The target is the bacterial endoribonuclease HigB: MIKTFRHKGLETFFRTGSKAGIQPSHAGKLRILLTALDNAKRPDDMNAPSWKLHGLAGDHSGHYAVRVTGNWRMTFTFEGKDAVLVNYQDYH

The starting binder is a nanobody (VHH): QVQLVESGGGLVQAGGSLRLSCAASGFTSSIASMAWFRRAPGKEREFVAAIILSIDIPFYTDSVKGRFTISRDHAKNTVSLQMNSLRPEDTAVYYCAAEGADGGDDSDPEPYYWGQGTRVTVSA

Structure prediction before any mutation:
Amino acid sequence: MIKTFRHKGLETFFRTGSKAGIQPSHAGKLRILLTALDNAKRPDDMNAPSWKLHGLAGDHSGHYAVRVTGNWRMTFTFEGKDAVLVNYQDYH
Amino acid sequence: QVQLVESGGGLVQAGGSLRLSCAASGFTSSIASMAWFRRAPGKEREFVAAIILSIDIPFYTDSVKGRFTISRDHAKNTVSLQMNSLRPEDTAVYYCAAEGADGGDDSDPEPYYWGQGTRVTVSA
């Protein structure tokens, strides 16, 4: 289950469906990724080939990223079976 | 040419059941995931269910959990949506969507392919 977000626009989109705080063209993919993450119990549950699941290094060790589109990523970590600190950003 | 063909829509009374199918063809690589979306009259398209084919994990929007089941046929690149305990608010055009394993073009904002839809009407 998703418990916390770092990105307020993404959280609002997840909870209400409002696209005001996200890129509207990403809404379909973000809905799929968020719903999958909300049902996930561990990072490997997000391991679809096209989502390019990978672990992050350095200061973000223990966090994971999946691809939204282009350079945009949704990132998260887990506390037990819950996804936390969910973020959404352009990785240049 | 990638094609998705939905079938199984129709008219059913509340409390009834329907089974939708989606057949995928024309993919040059394997399919990574398949999903169902729906659009009710006057509303935006909303997510219903999806399955990650490589690890066989289904997931659902909250309003259909326990009532709808997505399943796949490995041999045919086909997914089905079993819809039980149908309610009038489930009335919509249901669309199948699929994503190839390569994830499409990195610059493409919507990497999913879409079917034409199948109409489901649930009468009171």
């Amino acid at each position: 289950m998703i418990k916390t977000f770092r990105h307020k626009g993404l959280e609002t989109f997840f909870r209400t469906g409002s696209k005001a705080g996200i890129q509207p063209s990403h809404a379909g993919k973000l809905r799929i990724l968020l719903t999958a993450l909300d049902n996930a119990k561990r990072p490997d549950d997000m391991n679809a080939p096209s989502w390019k699941l990978h672990g992050l290094a350095g200061d973000h060790s223990g966090h994971y990223a999946v691809r939204v589109t282009g350079n945009w990523r949704m990132t998260f970590t887990f506390e037990g079976k819950d996804a936390v600190l969910v973020n959404y950003q352009d990785y240049h | 040419q990638v094609q998705l063909v939905e079938s199984g829509g129709g008219l059913v009374q509340a409390g009834g059941s329907l089974r939708l199918s989606c057949a995928a063809s024309g993919f040059t690589s394997s399919i990574a995931s398949m999903a169902w979306f729906r659009r009710a009259p006057g509303k935006e398209r909303e997510f219903v269910a999806a399955i990650i084919l490589s690890i066989d994990i289904p997931f659902y929007t909250d309003s259909v959990k326990g009532r709808f089941t997505i399943s796949r046929d490995h041999a045919k690149n086909t997914v089905s949506l079993q819809m039980n305990s149908l309610r009038p608010e489930d009335t919509a055009v249901y669309y199948c969507a699929a994503e190839g394993a390569d994830g499409g073009d990195d610059s493409d904002p919507e990497p999913y392919y879409w079917g034409q839809g199948t109409r489901v009407t649930v009468s009171a």

The site on HigB includes a helical face bearing Lys29, Ile32, Thr35, Ala36 and Asn39, a neighbouring stretch from Asp45 to Trp51, and a strand and loop at Arg67 to Gly70. The nanobody meets it with its CDR2 and CDR3 loops and some framework residues. Numbering runs sequentially along each chain and follows no antibody scheme.

Every structure and outcome here is a computed prediction, untested by experiment. Each candidate adds a mutation to the working design, meaning the best binder so far.

## Candidate 1: Glu99→Phe

In the binder's CDR3, Glu99 forms a salt bridge with target Lys29 and hydrogen bonds to Ser50 and Trp51. Is a phenylalanine here expected to keep, gain or lose binding?

Result: It is likely to lose a great deal, and Glu99 stays. The candidate cannot be placed reliably on the target. A phenyl ring offers neither charge nor hydrogen-bonding groups, so it probably leaves these polar partners unsatisfied.

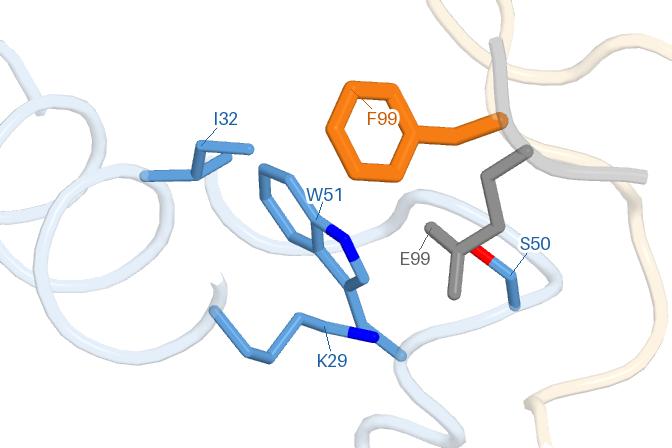
Glu99→Phe, with the old side chain in gray, the new one in orange, and target Lys29, Ile32, Ser50 and Trp51 in blue. Here and below, any dashes link polar atoms that lie close in one sampled model; the discussion ignores those that don't recur across predictions.

## Candidate 2: Pro109→Leu

Further along CDR3, Pro109 rests against target Ser25. Does a leucine variant bind more tightly than the working design?

Result: No, predicted binding is weaker, so proline remains. Leucine only grazes target Thr69 and gives up the Ser25 contact. Proline also restricts the backbone, which may help hold the loop in its binding shape.

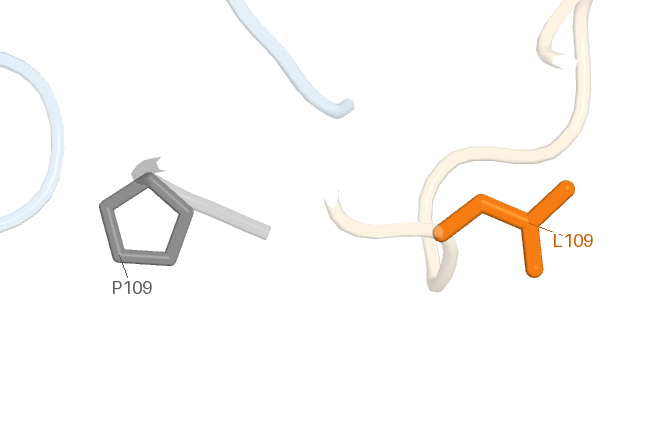
Pro109→Leu, with the old binder laid onto the new pose and no target residue near enough to draw.

## Candidate 3: Asp102→Trp

Asp102 of CDR3 makes only glancing contact with target Lys52. Does tryptophan give the binder better affinity?

Result: No, poorer affinity is predicted, and the mutation is dropped. No dependable pose emerges to show why. One possibility is that the loop cannot accommodate so large a ring.

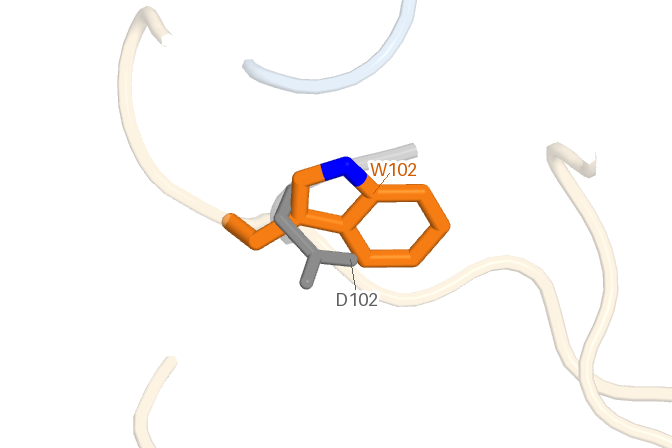
Asp102→Trp, with no target residue close enough to be shown.

## Candidate 4: Asp106→Pro

The binder's Asp106, also in CDR3, forms a salt bridge with target Arg67 and lies against Gly70. Is proline worth trying here?

Result: Probably not; binding is predicted to fall sharply, and aspartate stays. The bound arrangement becomes uncertain. Proline removes both the polar side chain and the backbone NH while constraining the loop, and any of these changes could spoil the fit.

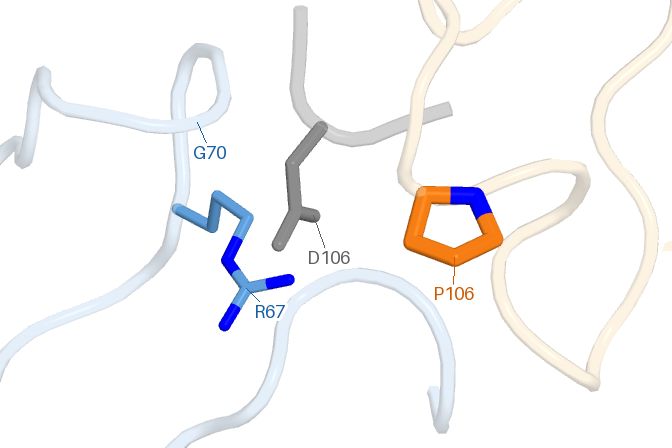
Asp106→Pro beside target Arg67 and Gly70.

## Candidate 5: Gly103→Ile

Gly103 in CDR3 hydrogen bonds through its backbone to target Arg67. Would isoleucine be a step backward?

Result: Yes, modelled binding worsens, so glycine is retained. With no trustworthy pose, the cause is a matter of inference. Glycine allows backbone angles that branched isoleucine resists, and the loop may need them to reach Arg67.

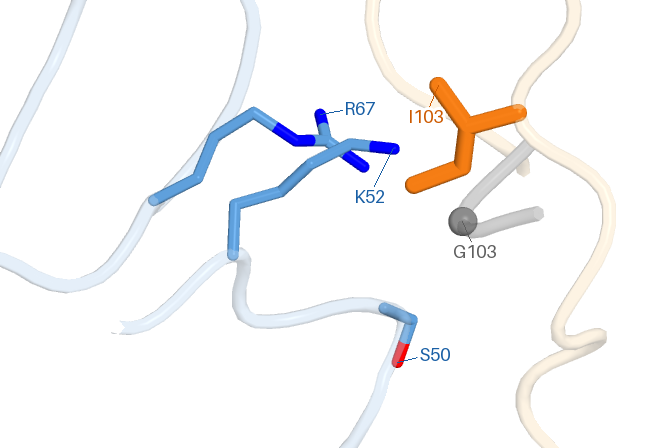
Gly103→Ile laid onto the earlier design's pose, with target Ser50, Lys52 and Arg67.

## Candidate 6: Asp106→Met

Binder Asp106 still pairs with target Arg67 next to Gly70. Methionine is flexible and largely nonpolar. Should it be avoided here?

Result: Yes, predicted binding drops, and the working design is unchanged. This candidate also lacks a reliable pose. Since methionine has an ordinary backbone, the loss suggests that a polar side chain matters beside Arg67.

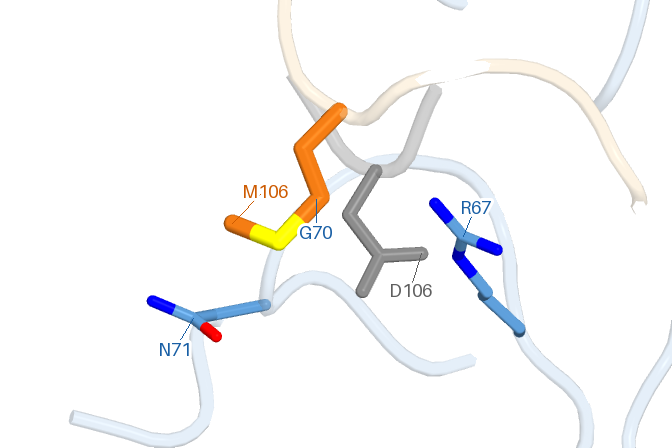
Asp106→Met near target Arg67, Gly70 and Asn71.

## Candidate 7: Ala101→Leu

Ala101 in CDR3 just brushes target Pro49 and Ser50. Should we expect the larger leucine to keep, gain or lose binding?

Result: It is likely to lose binding, and alanine stays. Leucine does settle against Pro49, but binder Ile57 loses its contact with target Asp45. The added bulk may shift the binder, so that a local contact costs packing elsewhere.

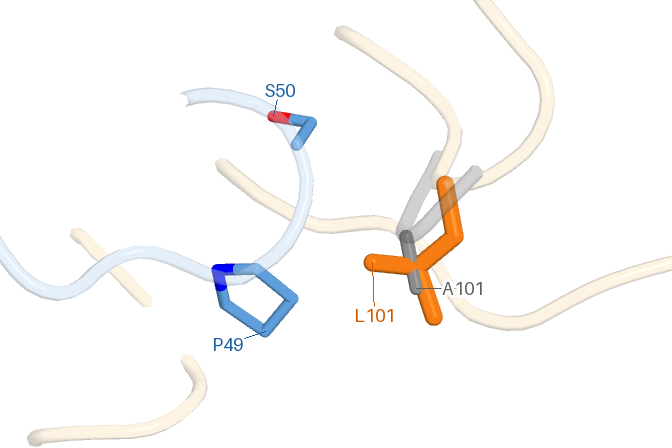
Ala101→Leu next to target Pro49 and Ser50.

## Candidate 8: Ile57→Phe

In CDR2, Ile57 leans on target Asp45. Does the phenylalanine variant bind more tightly than the working design?

Result: Yes, it is predicted to bind far more tightly, and it becomes the working design. The ring keeps the Asp45 contact and also reaches target Asn39 and Ala40. New backbone hydrogen bonds link binder Tyr60 to target Asn39 and binder Asp106 to target Thr69, although binder Phe47 parts from target Arg31. The broad ring probably covers this surface more fully and seats the whole binder better.

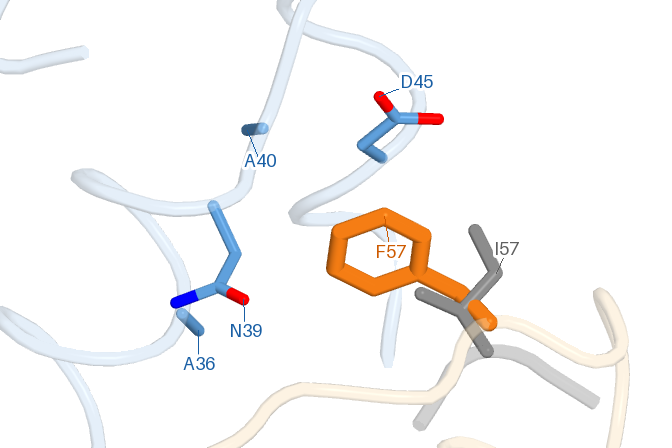
Ile57→Phe among target Ala36, Asn39, Ala40 and Asp45.

## Candidate 9: Phe57→Tyr

The binder's Phe57 now spans target Asn39, Ala40 and Asp45. Does adding a hydroxyl, to make tyrosine, give better affinity?

Result: No, computed affinity is much poorer, so Phe57 is kept. Tyrosine hydrogen bonds to the backbone of Asn39 but loses Ala40. The backbone bonds from binder Tyr60 to target Asn39 and from binder Asp106 to target Thr69 and Gly70 disappear, while earlier contacts by binder Phe47 and Lys65 return. Accommodating the hydroxyl seems to undo the improved seating.

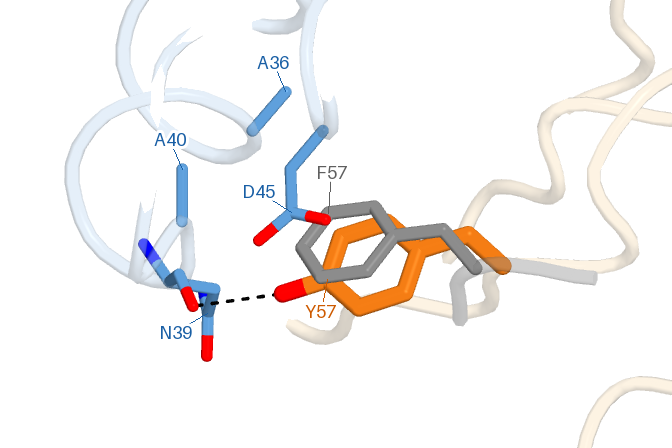
Phe57→Tyr with target Ala36, Asn39, Ala40 and Asp45.

## Candidate 10: Ile52→Arg

Ile52 of CDR2 nestles against target Ala48 and Trp51, with acidic Asp44 and Asp45 nearby on the target. Is a positively charged arginine worth it?

Result: Probably not; a steep fall in binding is predicted, and Ile52 remains. No convincing complex is found. The immediate partners are hydrophobic, and burying a long, charged side chain there probably costs more than the nearby acids can repay.

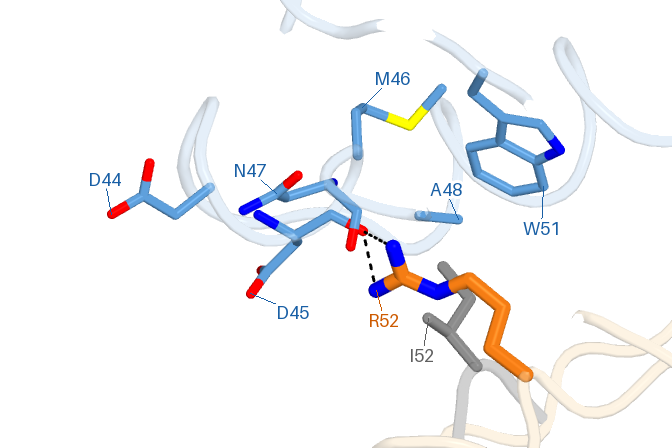
Ile52→Arg beside target Asp44, Asp45, Ala48 and Trp51.

## Candidate 11: Pro109→Glu

In the working design, CDR3's Pro109 lies against target Ser25, His26 and Thr69. Would glutamate be a step backward?

Result: Yes, binding is expected to worsen, so proline stays. Glutamate only skims Ser25 and Thr69. Binder Asp106 loses its backbone bonds to target Thr69 and Gly70, though binder Phe47 regains target Arg31. With both a nonpolar and a charged replacement faring worse, proline's compact, rigid shape is the likely asset.

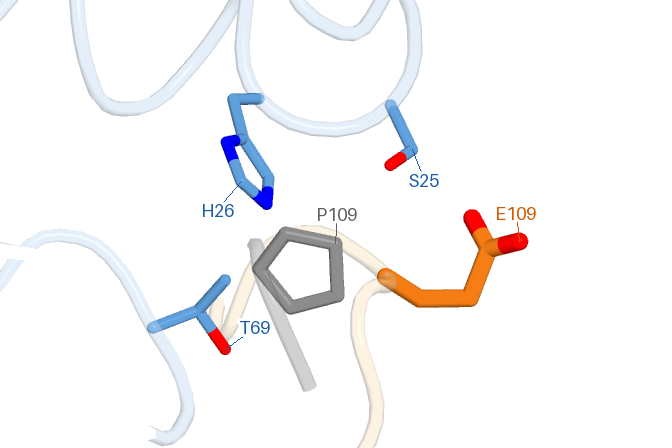
Pro109→Glu near target Ser25, His26 and Thr69.

## Candidate 12: Asp102→Gln

Binder Asp102 sits at the edge of contact with target Lys52 and Arg67. Should uncharged glutamine be avoided?

Result: Not necessarily; the predicted effect is neutral, and the working design keeps aspartate. Glutamine lightly touches target Ser50 and Lys52. Binder Asp106 loses its Arg67 salt bridge and its bond to Thr69 on the target, and binder Pro109 leaves target Ser25. The contacts do not explain why these losses cost so little.

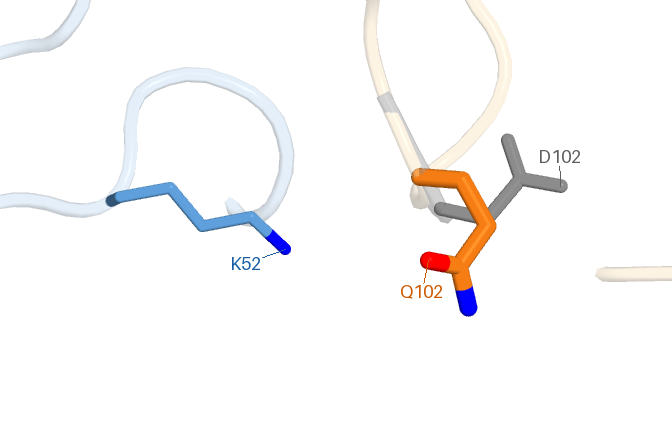
Asp102→Gln beside target Lys52.

## Candidate 13: Phe59→Tyr

Phe59 in CDR2 lies across target Ile32, Thr35, Ala36, Asn39 and Trp51. Is tyrosine expected to keep, gain or lose binding?

Result: It is likely to keep it, and with no gain Phe59 stays. Tyrosine covers the same residues, although binder Glu99 loses its hydrogen bond to target Trp51. The shared ring apparently does the work, and a hydroxyl that is costly at binder position 57 is tolerated here.

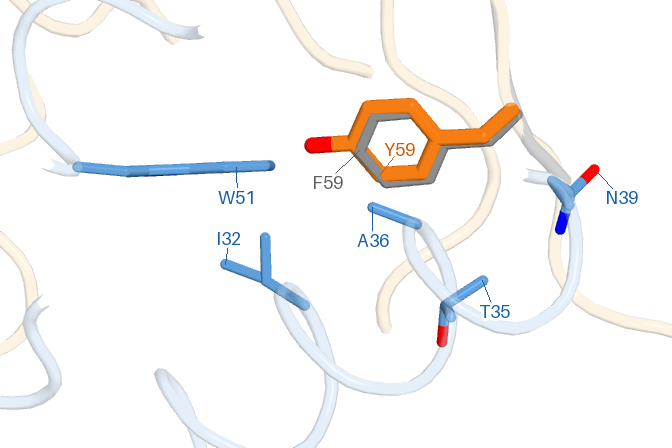
Phe59→Tyr against target Ile32, Thr35, Ala36, Asn39 and Trp51.

## Candidate 14: Ser33→Tyr

Ser33, in the binder's CDR1, has no consistent contact with the target. Does a tyrosine variant bind more tightly?

Result: Yes, tighter binding is predicted, and the mutation joins the working design. Tyr33 presses against target Ile32 and Trp51. Binder Asp106 gains packing against target Gly70, while binder Glu99 gives up its hydrogen bond to Trp51. The ring probably helps by covering hydrophobic surface that serine is too short to reach.

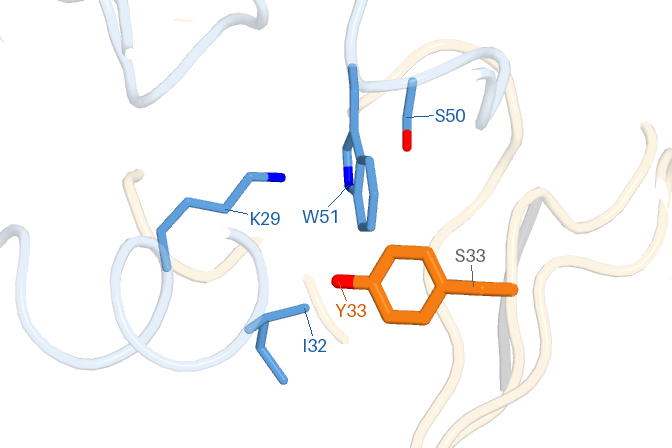
Ser33→Tyr with target Lys29, Ile32, Ser50 and Trp51.

## Candidate 15: Asp106→Asn

Binder Asp106 now combines its salt bridge to target Arg67 with backbone hydrogen bonds to Thr69 and Gly70, and packing against Gly70. Does asparagine give better affinity?

Result: No, predicted affinity is about equal, and Asp106 is retained. Asparagine hydrogen bonds to Arg67 and preserves the other contacts. Set beside proline and methionine, this suggests that size and hydrogen bonding matter more here than the charge itself.

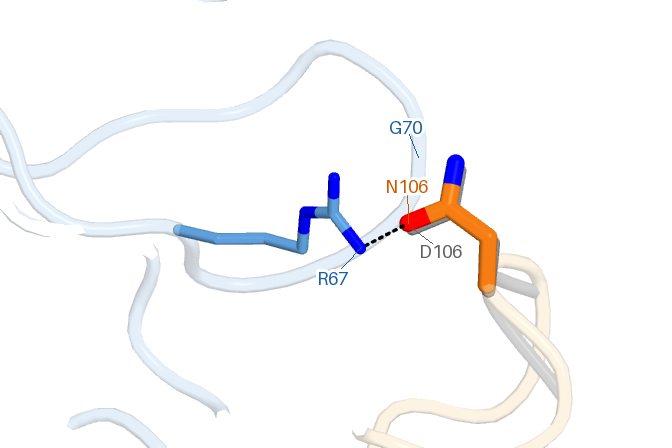
Asp106→Asn next to target Arg67 and Gly70.

## Candidate 16: Phe59→Trp

The binder's Phe59 still covers target Ile32, Thr35, Ala36, Asn39 and Trp51. Is a larger aromatic side chain worth it?

Result: Probably not; binding is predicted to fall, and phenylalanine stays. Tryptophan adds a hydrogen bond to Thr35, and binder Lys65 gains one to target Asn39, but the ring no longer touches Ile32. That hydrophobic fit may be worth more than the added polar contacts.

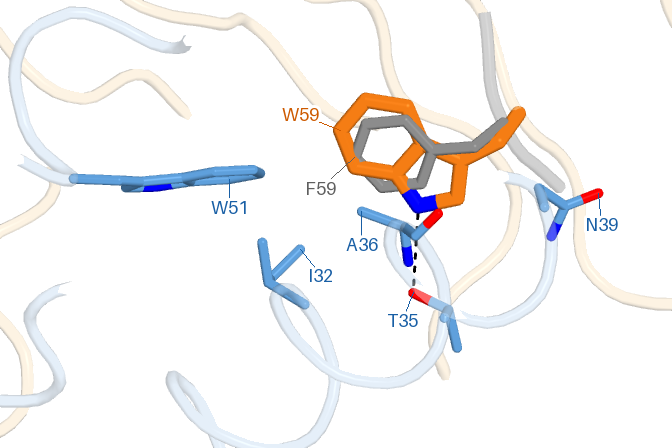
Phe59→Trp among target Ile32, Thr35, Ala36, Asn39 and Trp51.

## The final design and what HigB favors

The best design overall carries Ser33→Tyr/Ile57→Phe. It has a confidently modelled interface and is predicted to bind far better than the starting nanobody.

Its sequence is: QVQLVESGGGLVQAGGSLRLSCAASGFTSSIAYMAWFRRAPGKEREFVAAIILSIDFPFYTDSVKGRFTISRDHAKNTVSLQMNSLRPEDTAVYYCAAEGADGGDDSDPEPYYWGQGTRVTVSA

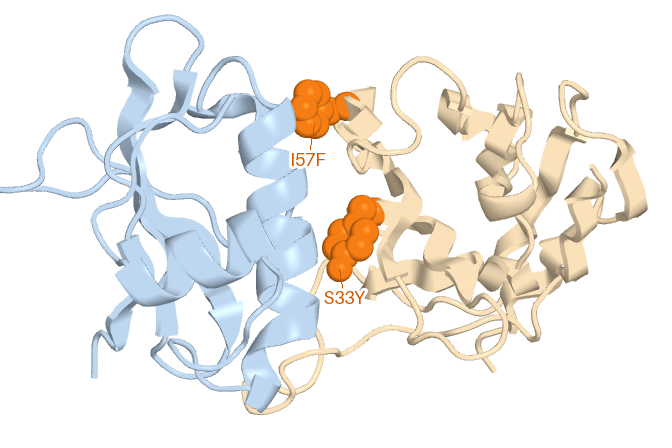
The whole final complex, with the target in pale blue, the binder in pale orange, and Tyr33 and Phe57 as orange spheres.

The predictions favor closely fitted hydrophobic and aromatic side chains over the target's helical surface. On the binder, that means Phe57 against target Asn39, Ala40 and Asp45, Tyr33 against Ile32 and Trp51, and Ile52 against Ala48 and Trp51. Binder position 59 takes phenylalanine or tyrosine. Its Phe37, Phe47 and Tyr112 also touch target Ile32, though no candidate tests them.

In CDR3, the predictions favor polar contacts and a preserved loop shape. Glu99 faces target Lys29 and Ser50, and aspartate or asparagine at 106 faces target Arg67. Small Ala101, flexible Gly103 and rigid Pro109 each outperform the replacements tried, while position 102 accepts aspartate or glutamine.

They disfavor bulky nonpolar residues at binder positions 99 and 101 to 103, proline or methionine at 106, arginine at 52, tyrosine at 57 and tryptophan at 59. Added size appears to pay only where it covers more of the target while preserving the fit of the rest of the binder.